A phenylalanine projecting from a loop is the most distinctive residue of this site on a chalcone isomerase domain-containing protein from Pseudomonadota. Two more phenylalanines follow it, with lysines and arginines nearby. The binder is a helical minibinder of 65 residues. All structures and outcomes here are computed predictions, untested by experiment.

Target: MRTLTALLCCLFTLLAHATTEVAGIRFQDSATIGEHTLALNGAGLRTKFFFKIYAVGLYLPSRATTAAAALEDTGAKRIDLTLLRDLSARKFVDALDAGLEKNLSATEMAALKPRITQFTQTLLALGEAHEGTRIQIDYTPTRGTQLVVAGQDAGAPIAGAEFFDALLRVWIGAHPAQDDLKARLLGR

Starting binder: TREEAEEFHEEFKRDHNGRASDNTLYDEVDDWADEKGFDDKEDSDLFEFLYELFKNDPGFTIDSD

That phenylalanine is target F49, initially surrounded by binder Y26, V29, D30 and A33 of helix 2, loop residue D40, and F47 of helix 3. Target F50 meets binder L25, L50 and Y51, while target F51 lies along helix 2. Binder D22, D30 and D31 form salt bridges among target R85, K48 and K91.

## Variant 1: Y26H/D40I

In this binder, Y26H/D40I is predicted to reduce binding greatly. Binder Y26 originally rests against target F49, F51, I53 and R85, while binder D40 touches target K48 and F49 and hydrogen-bonds to the F49 backbone. Histidine offers a smaller, more polar ring, and isoleucine's side chain cannot hydrogen-bond. Either could matter, but the variant cannot be placed reliably on the target.

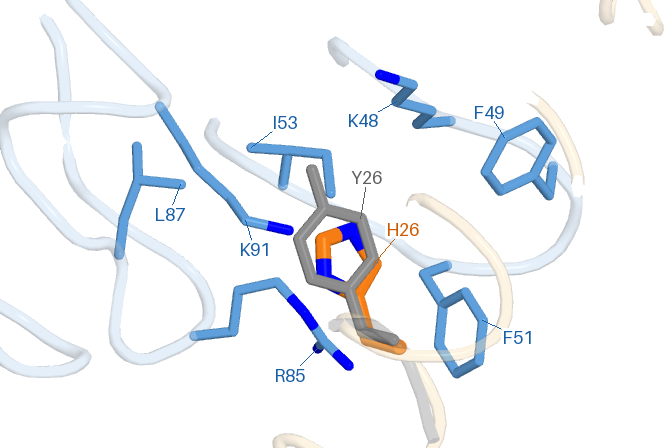
Y26H near target F49, F51, I53 and R85, with the old side chain gray, the new one orange and target residues blue. Here and below, any dashes link polar atoms that lie close in one sampled model; some don't hold up in repeat predictions, and the text doesn't count them.

## Variant 2: Y26F/Y51H

On this prediction, Y26F/Y51H would make binding stronger, and it becomes the current lead. Binder F26 keeps the tyrosine's partners and also reaches target K48, while binder H51 still meets target F50. Removing the hydroxyl may let the ring at 26 settle better among nonpolar groups, although the two substitutions cannot be credited separately.

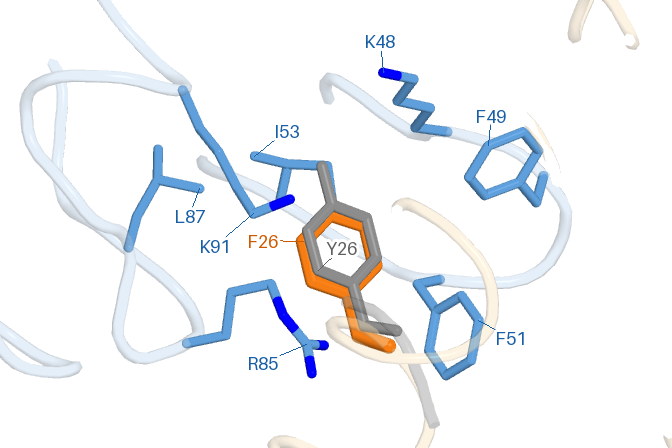
Y26F among target K48, F49, F51, I53 and R85.

## Variant 3: L25A/D27K

With L25A/D27K, predicted affinity for the target falls. In helix 2, alanine preserves leucine's contact with target F51, while lysine gives up aspartate's glancing contact with target K91. Binder D22 loses its backbone hydrogen bond to target R85, though binder D34 and F54 gain contacts with target K91 and F50, respectively. Less nonpolar surface and an added positive charge near K91 may outweigh those gains.

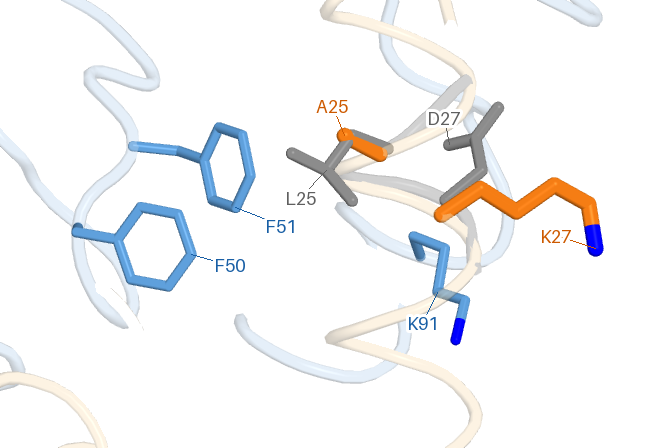
L25A/D27K beside target F50, F51 and K91.

## Variant 4: A33E/D65L

With A33E/D65L in place, modelled binding is much weaker than for the current lead. Binder E33 stays against target F49 and adds a salt bridge to target K48, and binder K41 gains a hydrogen bond to the backbone of target A177. The binder's terminal residue 65 only grazes target E131 in either form. These contacts do not explain the loss, though burying a carboxylate beside F49 could be costly.

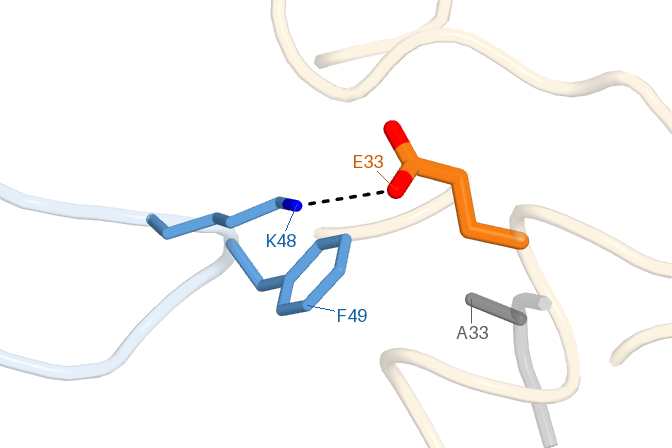
A33E next to target K48 and F49.

## Variant 5: D40E/D65N

In this binder, D40E/D65N boosts predicted binding, and the pair joins Y26F/Y51H in the current lead. Binder E40 remains against target K48 and F49 but trades the hydrogen bond to the F49 backbone for a salt bridge with target R46. Binder N65 merely brushes target E131, as before. Glutamate's longer reach is the likelier explanation, although it is not tested alone.

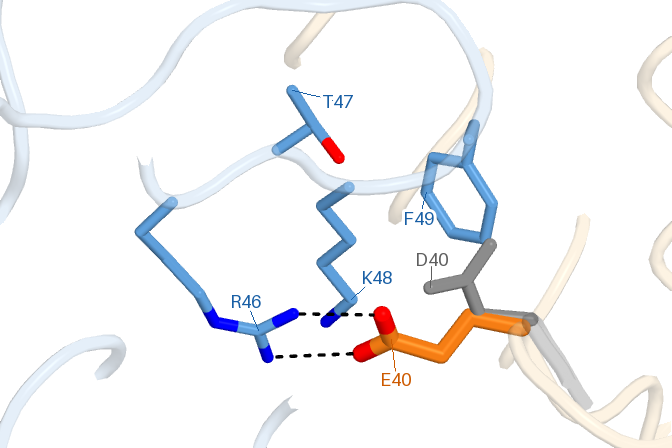
D40E alongside target R46, T47, K48 and F49.

## Variant 6: E6R/E11Q

On this prediction, E6R/E11Q would make binding essentially no different, so the current lead stands. Both positions lie in binder helix 1 and make no lasting contact with the target before or after, which probably explains why the change in charge is tolerated.

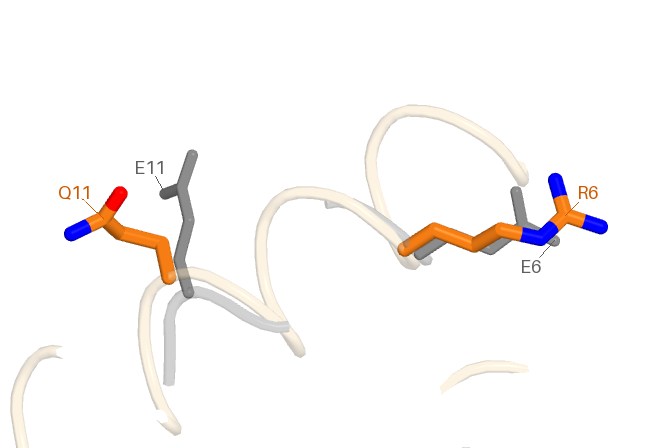
E6R/E11Q, with no target residue close enough to be drawn.

## Variant 7: L25F/F26A

With L25F/F26A, computed affinity falls sharply. Binder F25 reaches target F50 as well as F51, but binder A26 keeps only F51, abandoning target K48, F49, I53 and R85. Binder D22 also parts from F51. An aromatic ring at 25 apparently cannot replace one at 26, since neighboring side chains point in different directions around a helix.

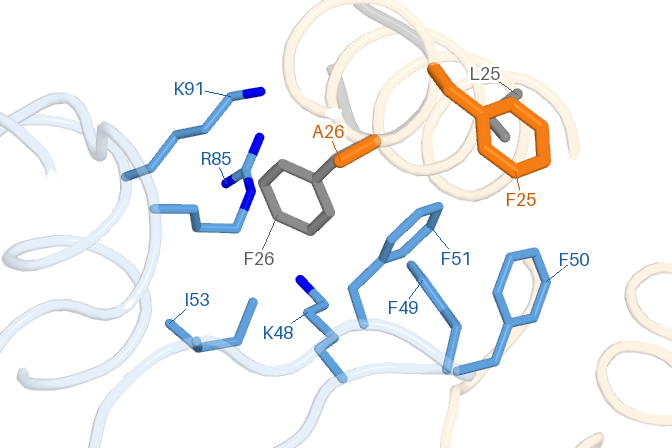
L25F/F26A facing target F49, F50, F51, I53 and R85.

## Variant 8: A33G/E40V

With A33G/E40V in place, binding is expected to be much weaker than for the current lead. Glycine removes the binder methyl group that touches target F49, and may also loosen helix 2. Valine stays against target K48 and F49 but cannot pair with target R46. Both losses plausibly contribute.

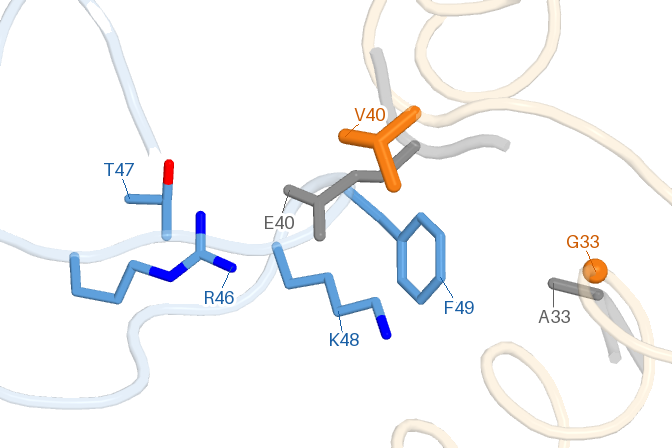
A33G/E40V near target R46, K48 and F49.

## Variant 9: V29I/D31E

In this binder, V29I/D31E is predicted to reduce binding. Binder I29 adds target F50 to valine's partners, F49 and F51. However, its helix 2 neighbor E31 drops the salt bridge to target K91, and binder N23 fits less closely against target D86. The extra nonpolar contact seems insufficient to offset these losses.

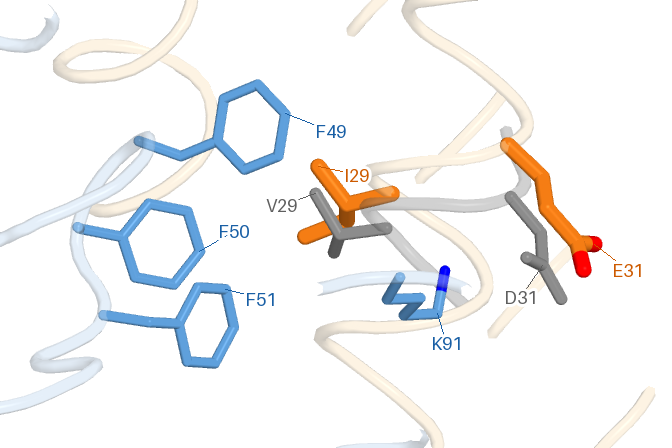
V29I/D31E with target F49, F50, F51 and K91.

## Variant 10: D31E/A33E

On this prediction, D31E/A33E would make binding much weaker. Binder E31 again loses target K91, while binder E33 touches target F49 and gains a bridge to target K48. Both variants containing A33E fare very poorly, suggesting that this salt bridge does not repay the cost of a large, charged group beside F49.

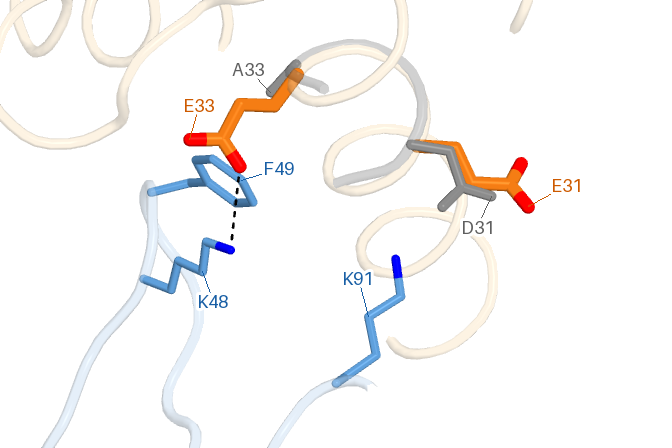
D31E/A33E beside target K48, F49 and K91.

## Variant 11: K41D/F47Y

With K41D/F47Y, predicted affinity drops steeply. Binder loop residue K41 skims target P176, A177 and D179, whereas aspartate holds none of them, perhaps because D179 repels it. Binder Y47 still meets target F49, but binder E40 no longer does. The added hydroxyl may disturb the fit around that ring.

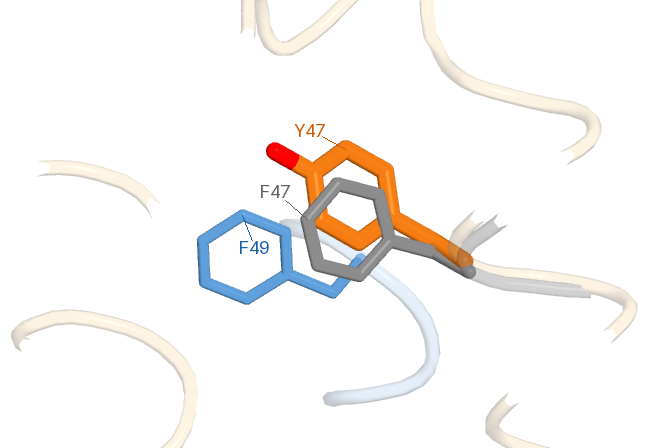
F47Y next to target F49.

## Variant 12: N23E/F26E

With N23E/F26E in place, computed binding is far weaker than for the current lead. Binder E23 touches target R85 but loses asparagine's hydrogen bonds to R85 and D86, and approaches the like-charged target E128. Binder E26 forms salt bridges with target R85 and K91 while leaving K48, F49 and I53.

Elsewhere, binder D27, E40 and K41 gain polar contacts, but binder D30 and D31 lose their bridges to target K91, and binder D22 loses its backbone hydrogen bond. New charge pairs appear to be poor compensation for the aromatic ring and the original polar network.

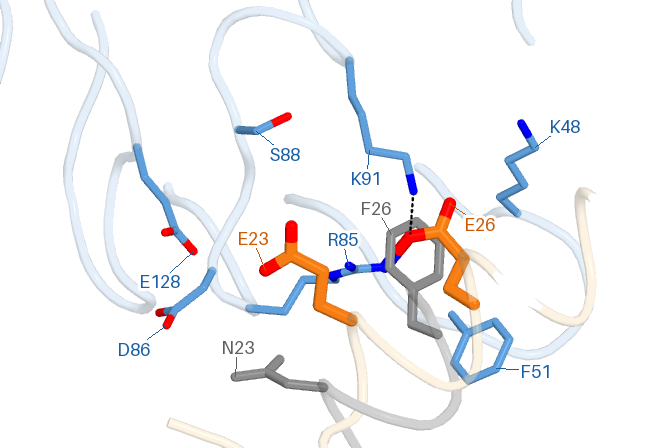
N23E/F26E among target F51, R85, D86, K91 and E128.

## Variant 13: D30E/F47M

In this binder, D30E/F47M greatly reduces modelled binding. Binder E30 keeps the bridges to target K48 and K91, and binder M47 still touches target F49. Yet binder residues 26 and 30 both lose contact with F49, suggesting that conserving charge is insufficient when the enclosure around this ring loosens.

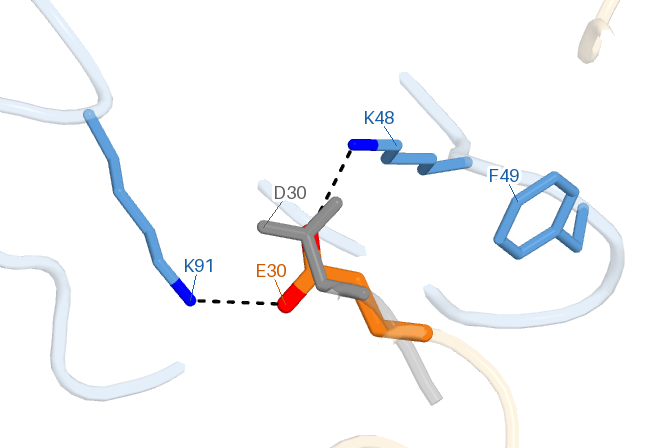
D30E with target K48, F49 and K91.

## Variant 14: E40L/L50F

On this prediction, E40L/L50F would make binding far weaker. Leucine removes the binder carboxylate that pairs with target R46, and phenylalanine enlarges a helix 3 side chain already touching target F50. Lost charge pairing and crowding are both possible causes, but no dependable bound arrangement emerges to distinguish them.

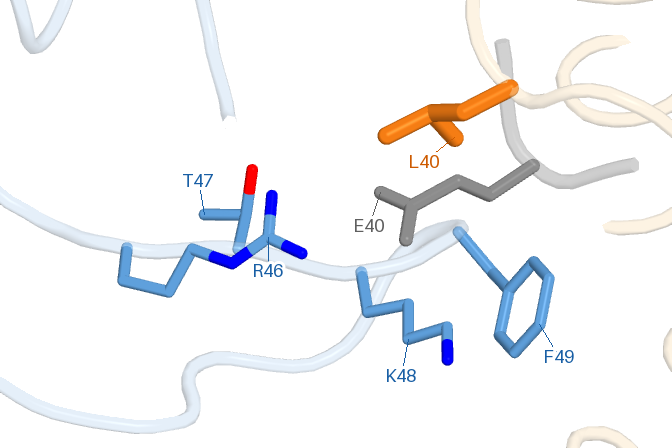
E40L near target R46, K48 and F49.

## Variant 15: N23T/F47Y

With N23T/F47Y, expected affinity falls a long way. Binder T23 touches target D86 but lacks the hydrogen bonds to it and to target R85. Binder Y47 stays against target F49, while binder E40 again loses that contact. Binder D27 and K41 engage target K91 and D179, respectively, apparently without making up the difference.

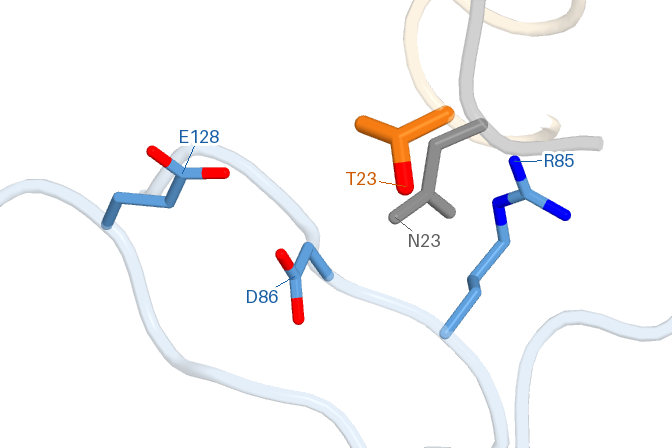
N23T beside target R85, D86 and E128.

## Variant 16: D22N/D27E

With D22N/D27E in place, predicted binding is weaker than for the current lead. Binder N22 in helix 2 retains target F51 and the backbone hydrogen bond to target R85, but the salt bridge to R85 becomes a hydrogen bond. Binder E27 gains a bridge to target K91. The exchange may be unfavorable because K91 already has acidic partners.

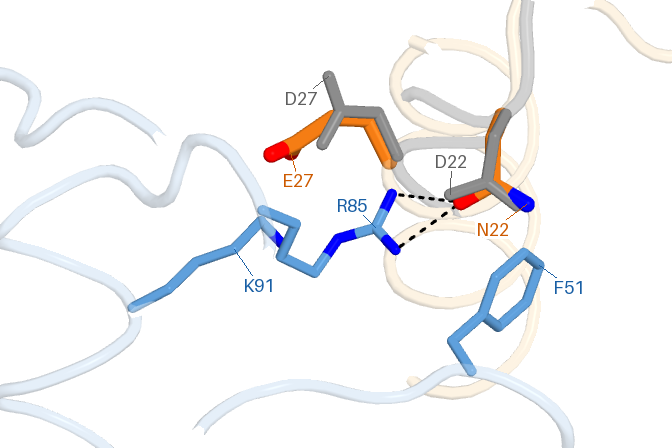
D22N/D27E with target F51, R85 and K91.

## What the target favors

The best design is variant 5, which carries Y26F/D40E/Y51H/D65N. Its interface is modelled with confidence, and it is predicted to bind far better than the starting binder.

Final binder: TREEAEEFHEEFKRDHNGRASDNTLFDEVDDWADEKGFDEKEDSDLFEFLHELFKNDPGFTIDSN

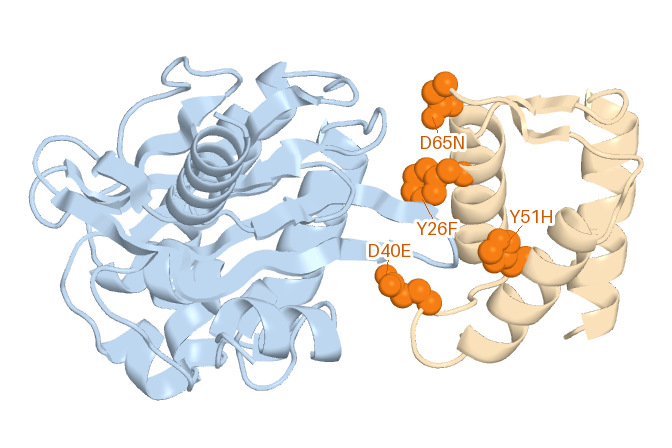
The final complex, with the target pale blue, the binder pale orange and side chains that differ from the start as orange spheres.

The predictions favor a close, largely nonpolar fit around the target's phenylalanine loop. On the binder, this means phenylalanine at 26 spanning target F49, F51 and I53, compact valine and alanine at 29 and 33, and phenylalanine at 47. Binder L25 covers target F51, while binder L50 and H51 meet target F50.

Around this core, they favor polar groups of suitable length. Binder E40 reaches target R46, binder D22 pairs with target R85, and binder N23 hydrogen-bonds to target R85 and D86. Short aspartates at binder 30 and 31 hold target K91, with D30 also engaging target K48.

Because every variant changes two positions, individual preferences remain inferences. With that reservation, the predictions argue against removing the ring at binder 26, placing glutamate at 33 or tyrosine at 47, making 40 nonpolar, and lengthening the acids at 30 and 31. They also discourage adding a salt bridge at the expense of the fit around target F49.